Student: The target is a helix-turn-helix transcriptional regulator from Pseudomonas: MHQPQSASSGQSTYLQPDAQTKENPLNAIKLTPKEREVLAWGAQGKTSWEIALILKCTESGVNFHFSNIRLKFGVSSRSAALIKATALGLVTPF

The starting design is an 81-residue minibinder: SPELFLEIVEKIGSDDYANVFEPDEDGYPMFEKKGFRIYVEVREDGIVTEAYVTNVKTNEELELKNVPMEEAIREILRLLQ

This is the structural model for those sequences.
């Protein structure tokens, strides 16, 4: 599988946030599509089991995605990841 | 299937076999190779029901669903090339 080669967003003649990212420059943390879905449902208070039902995958797969998220955020707990994601504007808690 | 998971790990290779997780209530079957974190759920009949392969630094990823384990191994090895 390949991604189409994107045109560069290369209109940066001055320093400002990239228009392709979320509106907050602190959103530079890059999450995969599955990680974004898992994080968003976690912020709504869903357990890994509930998220697995919603996303039609396994509970352990959800836990794996949360482990990747914790590594990307540099935190050691899901709760810390959710707090940091909320502070960075990546998710809206319920 | 723990036995088939370990067979997959052996065929792909792990950068650190001490980091191969055994399934349990809080665990998930995963290992690491060439900077990728590799999760594989395999049934006793040899079907990989889901696999996720992610490099958390580059954000490269692969998702496999309901494929024979030999196909999963080939696809993962191709990504690691």
């Amino acid at each position: 599988m390949h991604q189409p080669q994107s045109a560069s967003s290369g209109q940066s003649t001055y320093l400002q946030p990239d228009a392709q990212t979320k509106e907050n420059p602190l959103n530079a943390i890059k999450l995969t599509p599955k990680e974004r879905e898992v994080l968003a449902w976690g912020a709504q208070g869903k357990t890994s089991w509930e998220i697995a039902l919603i996303l039609k995958c396994t509970e352990s797969g959800v836990n794996f995605h949360f482990s990747n998220i914790r590594l990307k955020f540099g935190v050691s707990s899901r709760s810390a990841a959710l707090i940091k994601a909320t502070a960075l504007g990546l998710v809206t808690p319920f | 299937s723990p036995e088939l998971f370990l067979e997959i790990v052996e065929k792909i290779g792990s950068d650190d076999y001490a980091n191969v997780f055994e399934p349990d209530e809080d665990g998930y079957p995963m290992f690491e190779k060439k900077g990728f974190r590799i999760y594989v759920e395999v049934r006793e009949d040899g079907i990989v029901t889901e696999a996720y392969v992610t490099n958390v630094k580059t954000n490269e990823e692969l998702e496999l669903k309901n494929v024979p384990m030999e196909e999963a191994i080939r696809e993962i090895l191709r990504l690691l090339q």

Where do they meet?

Tutor: The binder lays its strands and loops against a helical stretch of the target, roughly S60 to K72. Binder residues Y28, M30, R37, Y39 and Y52 surround the target's F64, while binder E50 hydrogen-bonds to target T58. All structures and effects here come from computation, not experiment.

Student: Each mutant is compared with the reference, the best design so far. What does N59G do, in the binder's fourth strand?

Tutor: It is computed to be neutral, so the starting design remains the reference. The asparagine rests against target K30 and hydrogen-bonds to target K72, whereas glycine only grazes that area. The contacts don't explain why the loss goes unpenalized.

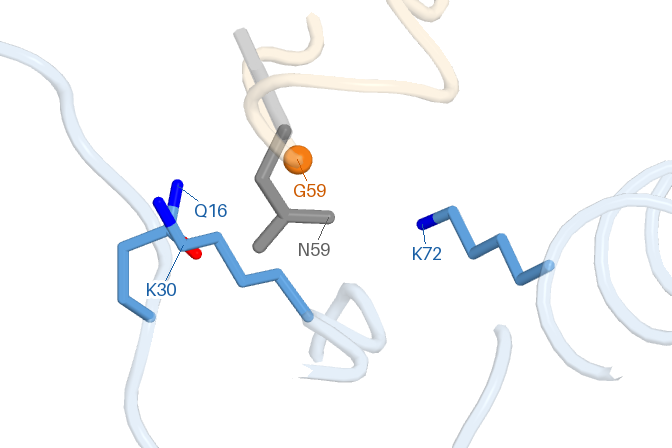
N59G near target Q16, K30 and K72, with the old binder laid onto the new pose, the old residue gray, the new orange and the target blue. Dashes in these pictures mark polar contacts in a single prediction; the description keeps to bonds found in a majority of the models.

Student: What about T54W in the third strand with K65I in the fourth?

Tutor: That is a large predicted loss. Binder T54 sits just within reach of target T32, E35, F64 and N68, and binder K65 hydrogen-bonds to the backbone of target K56. The mutant cannot be placed reliably. Tryptophan may be too bulky there, but isoleucine also removes a hydrogen-bond donor.

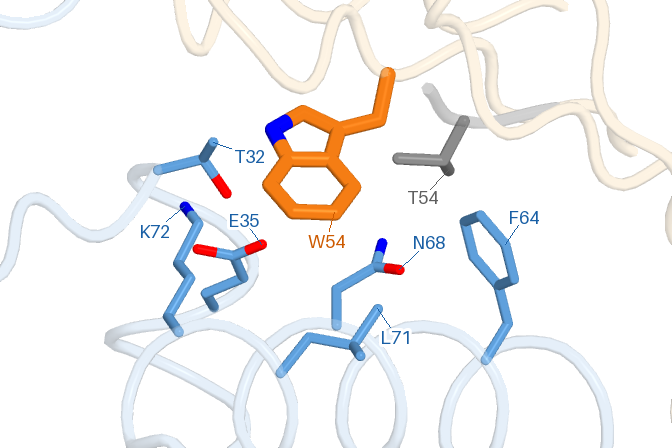
T54W with target T32, E35, F64 and N68.

Student: And Y52F, in the third strand?

Tutor: The calculation is indifferent, and the tyrosine stays. Either ring lies against target G61, F64 and H65, which suggests that the hydroxyl adds little.

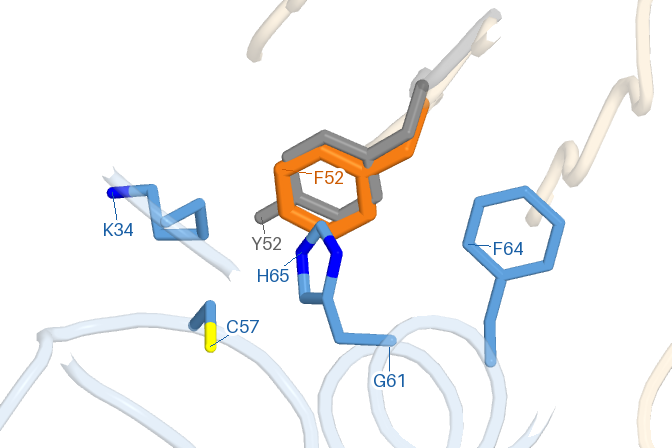
Y52F beside target G61, F64 and H65.

Student: How does the loop edit V56Q fare with E61V in the fourth strand?

Tutor: The pair underperforms in silico. Binder V56 nestles against target N68 and K72, but glutamine merely brushes target L71, and the pose shifts. Binder position 61 touches target T32 either way. Losing the compact valine at 56 is a plausible cause, though it isn't isolated.

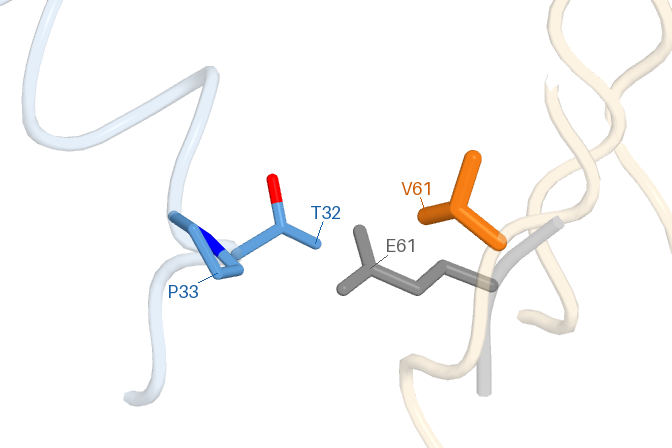
E61V beside target T32 and P33.

Student: What about Y39N in the second strand with T49I in the third?

Tutor: This is a predicted gain, and the mutant becomes the reference. Binder Y39 covers target S60, G61 and F64, hydrogen-bonding to T58, S60 and the G61 backbone. Asparagine keeps just the S60 bond and F64 contact, while the new isoleucine grazes target T58. Elsewhere, binder D24 and D26 gain salt bridges to target R70 and R78, respectively. Those may outweigh the lost contacts, but neither edit can take sole credit.

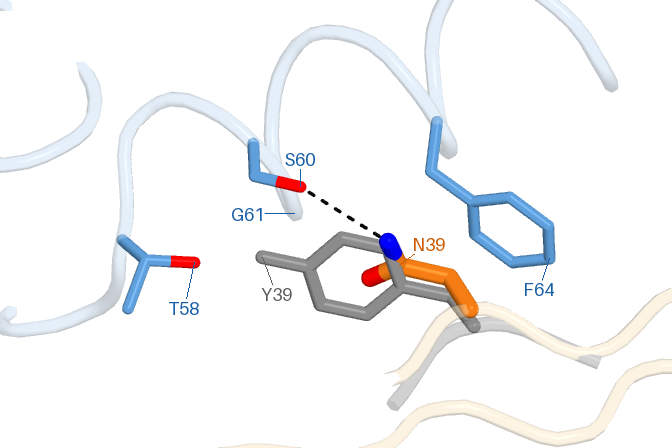
Y39N with target T58, S60, G61 and F64.

Student: From there, what do Y28L in a loop and E50Y in the third strand do?

Tutor: They are expected to hurt. Leucine loses the tyrosine's contact and hydrogen bond with target S67. Binder Y50 bonds to target H65, but gives up the glutamate's bonds to the side chain and backbone of target T58. The salt bridges to target R70 and R78 also vanish, so several polar losses could contribute.

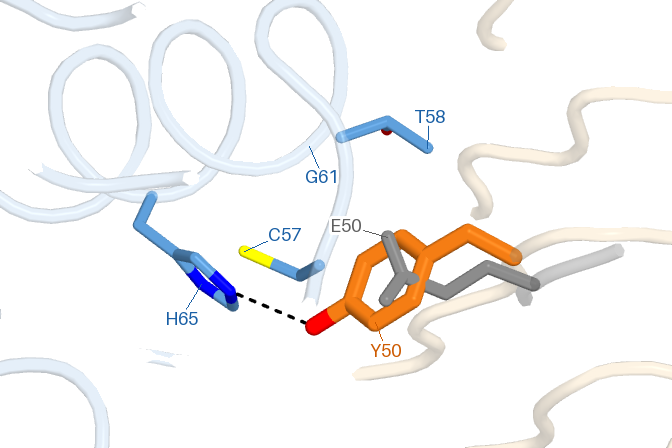
E50Y with target C57, T58, G61 and H65.

Student: What does N59G do on this reference?

Tutor: Here it is computed to be unfavorable. Binder N59 now touches target K30 and T32 and hydrogen-bonds to the K30 backbone as well as K72, while glycine holds no lasting contact. The asparagine seems to matter more once it is better engaged, so an edit's effect can depend on its background.

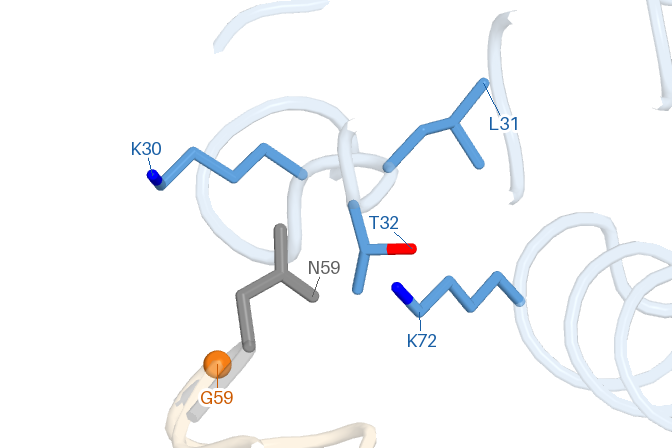
N59G near target K30, L31, T32 and K72.

Student: And Y28R with Y52V?

Tutor: The calculation strongly disfavors them, and no dependable pose emerges. Both binder tyrosines flank target F64. A flexible, charged arginine and a short valine probably cannot replace their broad surfaces.

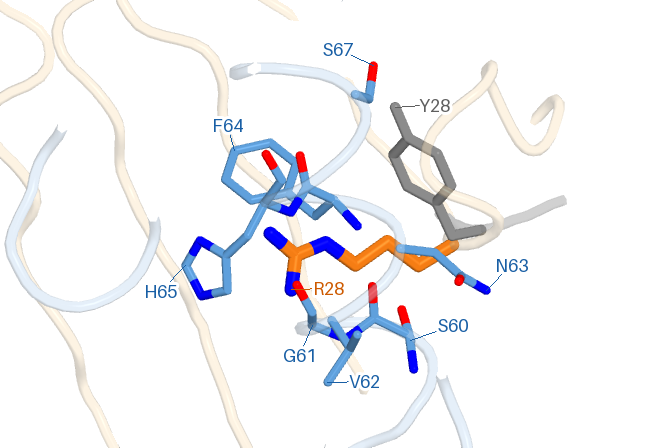
Y28R laid onto the earlier design's pose, near target S60, N63, F64 and S67.

Student: What about R37K, in the second strand?

Tutor: It is a large predicted loss, despite the unchanged charge. Lysine still touches target F64 and hydrogen-bonds to S67 and N68, but it leans on target N68 in place of L71. Arginine's longer reach and flat guanidinium group may fit better, although such similar contacts hardly explain the size of the effect.

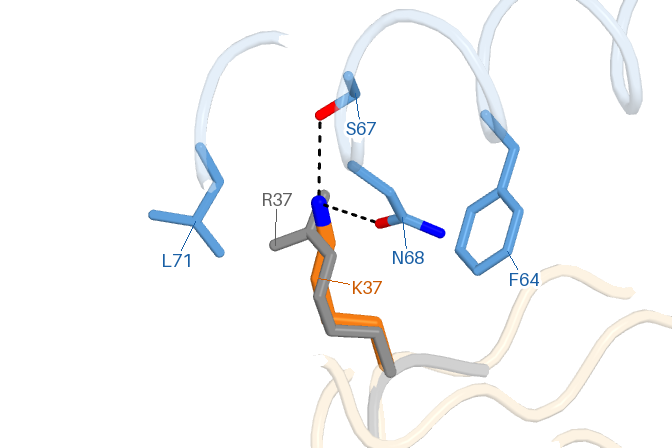
R37K with target F64, S67, N68 and L71.

Student: How do N39Y and Y52F fare together?

Tutor: They underperform in silico. Binder Y39 regains its bonds to target T58 and the G61 backbone, and binder F52 keeps the old ring's contacts, but binder D26 loses its salt bridge to target R78. Since Y52F alone is neutral on the starting design, suspicion falls on Y39, though the background differs.

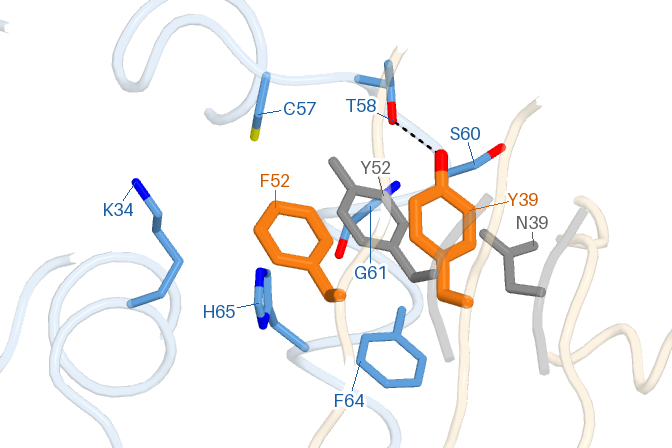
Y52F and N39Y with target T58, S60, G61, F64 and H65.

Student: And E50K with E61D?

Tutor: They are computed to be very unfavorable, leaving the binder's placement uncertain. Binder E50 hydrogen-bonds to target T58, and binder E61 to target T32. Lysine cannot accept hydrogen bonds as glutamate does, and aspartate may fall short, so either edit could be responsible.

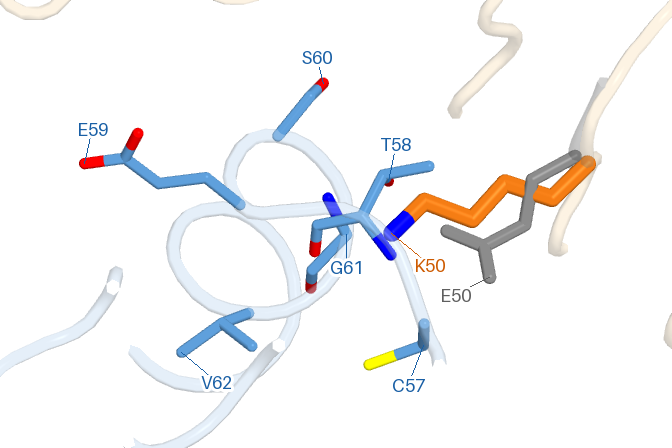
E50K laid onto the earlier design's pose, near target C57, T58 and E59.

Student: What about E22P in a loop with L77E in the second helix?

Tutor: This mutant outperforms in silico and becomes the reference. Neither position makes lasting contact with the target, before or after, so the contacts offer no explanation. Proline might stiffen the loop leading to binder D24, D26 and Y28, but that is conjecture.

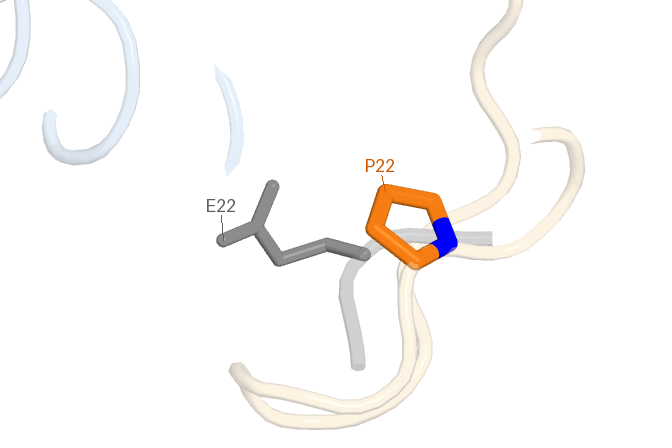
E22P with the old binder laid onto the new pose and no target residue close enough to draw.

Student: What happens with Y28K and Y52S?

Tutor: They are expected to hurt badly, and the complex has no trustworthy arrangement. In the reference, binder Y28 spans target S60, N63, F64 and S67, while binder Y52 also borders F64. Again, stripping both rings from this hydrophobic patch appears costly, though their shares can't be separated.

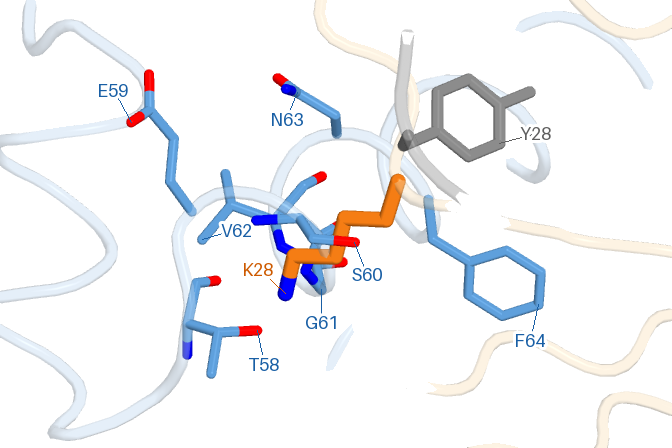
Y28K laid onto the earlier design's pose, near target S60, N63 and F64.

Student: And N39F?

Tutor: The calculation favors it, and it joins the reference. Phenylalanine gives up the hydrogen bond to target S60 but covers S60, G61 and F64. Binder Y52 lets go of target G61, while binder E60 gains contacts with target Y14 and P17. Given the tyrosine results, the site may prefer a ring without a hydroxyl to accommodate, though the two rings are never compared directly.

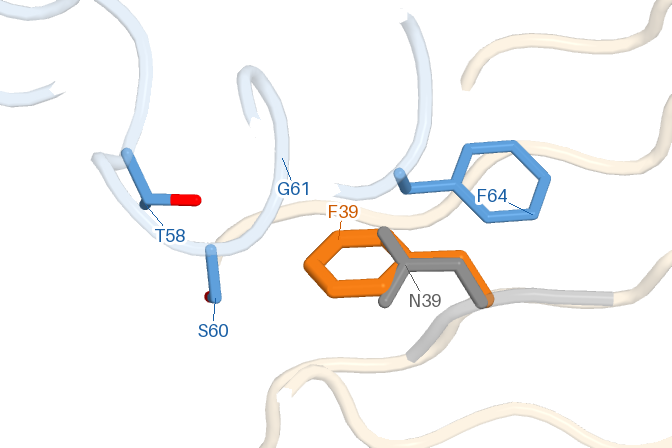
N39F with the old binder laid onto the new pose, near target T58, S60, G61 and F64.

Student: What does Y28F do?

Tutor: There is no appreciable predicted change, so the reference keeps Y28. Phenylalanine loses the hydrogen bond to target S67 yet still lies across S60, N63, F64 and S67. The ring seems to do most of the work.

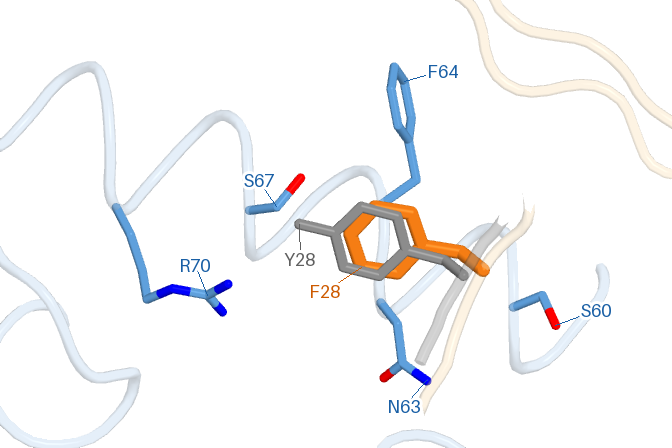
Y28F with target S60, N63, F64 and S67.

Student: And Y28F combined with T54V?

Tutor: That comes out about level in silico and isn't kept. Valine, similar in shape to threonine, preserves the contact with target F64, and binder F28 keeps the ring's packing. Binder D26 loses its hold on target N63 and R70 without evident cost.

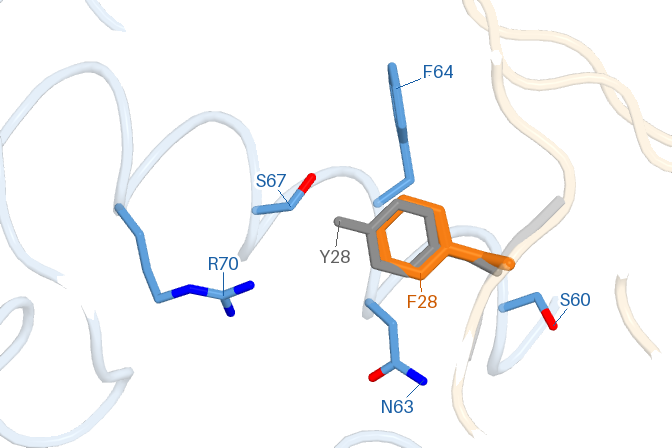
Y28F in the double mutant, near target N63, F64, S67 and R70.

Student: What about L64T, in the fourth strand?

Tutor: It is computed to be neutral, and the leucine stays. Its packing against target S12 gives way to a hydrogen bond from threonine, and binder E75 also bonds to that serine. It looks like an even trade.

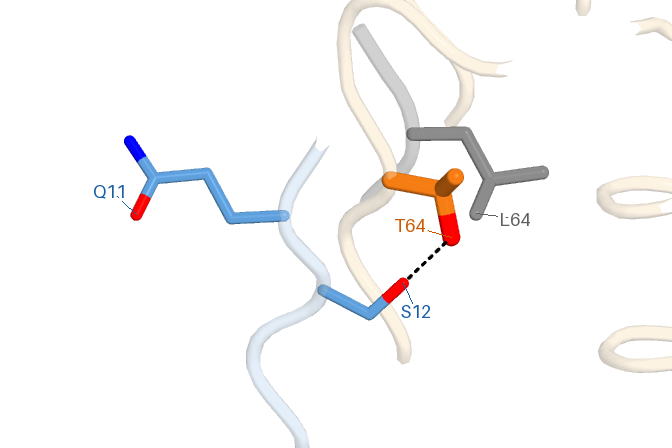
L64T beside target Q11 and S12.

Student: And M30F in the first strand with T54F?

Tutor: That is a large predicted loss. Both positions still touch target F64, and binder F54 also reaches target T32, N68 and K72. However, binder V56 loses target N68, and binder N59 and E60 lose hydrogen bonds to the target's L31 backbone and Y14, respectively. The added bulk may displace useful neighbors, though either ring could be responsible.

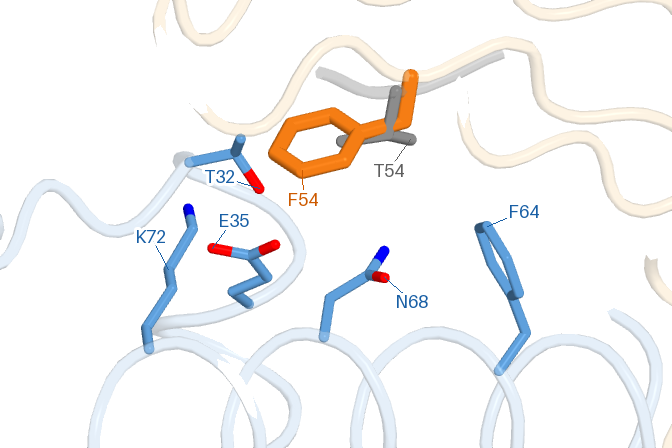
T54F with target T32, F64, N68 and K72.

Student: Which design is best overall?

Tutor: The one carrying E22P, Y39F, T49I and L77E relative to the start, which it far outperforms in silico: SPELFLEIVEKIGSDDYANVFPPDEDGYPMFEKKGFRIFVEVREDGIVIEAYVTNVKTNEELELKNVPMEEAIREIERLLQ

Its interface is confidently predicted, with the binder's fourth strand also pairing along the target's backbone at Q11, T13 and L15.

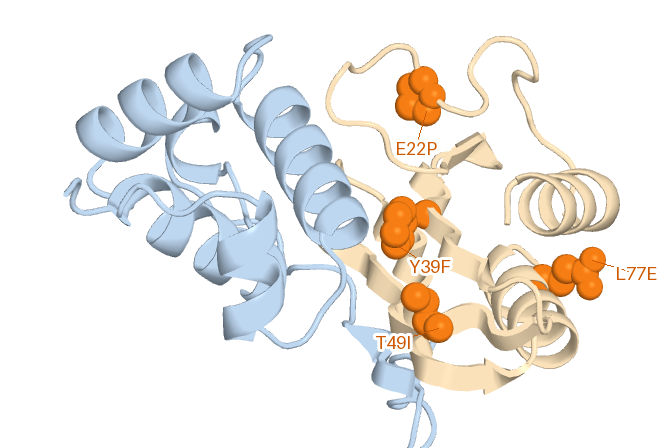
The final complex, with the target pale blue, the binder pale orange and side chains that differ from the start as orange spheres.

Student: So what does this target want from a binder?

Tutor: The predictions favor aromatic rings around target F64: phenylalanine at binder position 39, and tyrosine or phenylalanine at 28 and 52. They strongly favor arginine over lysine at binder 37. Around that core, they favor keeping binder N59 near target K72 and, on evidence from paired edits, binder E50 at target T58 and a compact valine at binder 56. The acidic binder residues D24 and D26 complement target R70 and R78, though not every salt bridge appears necessary.

The calculations disfavor replacing both binder rings at 28 and 52, and they disfavor the pairs that put a bulky ring at 54 or replace E50. Threonine or valine appears to suit position 54, where extra contacts bring no predicted gain when neighboring ones are lost.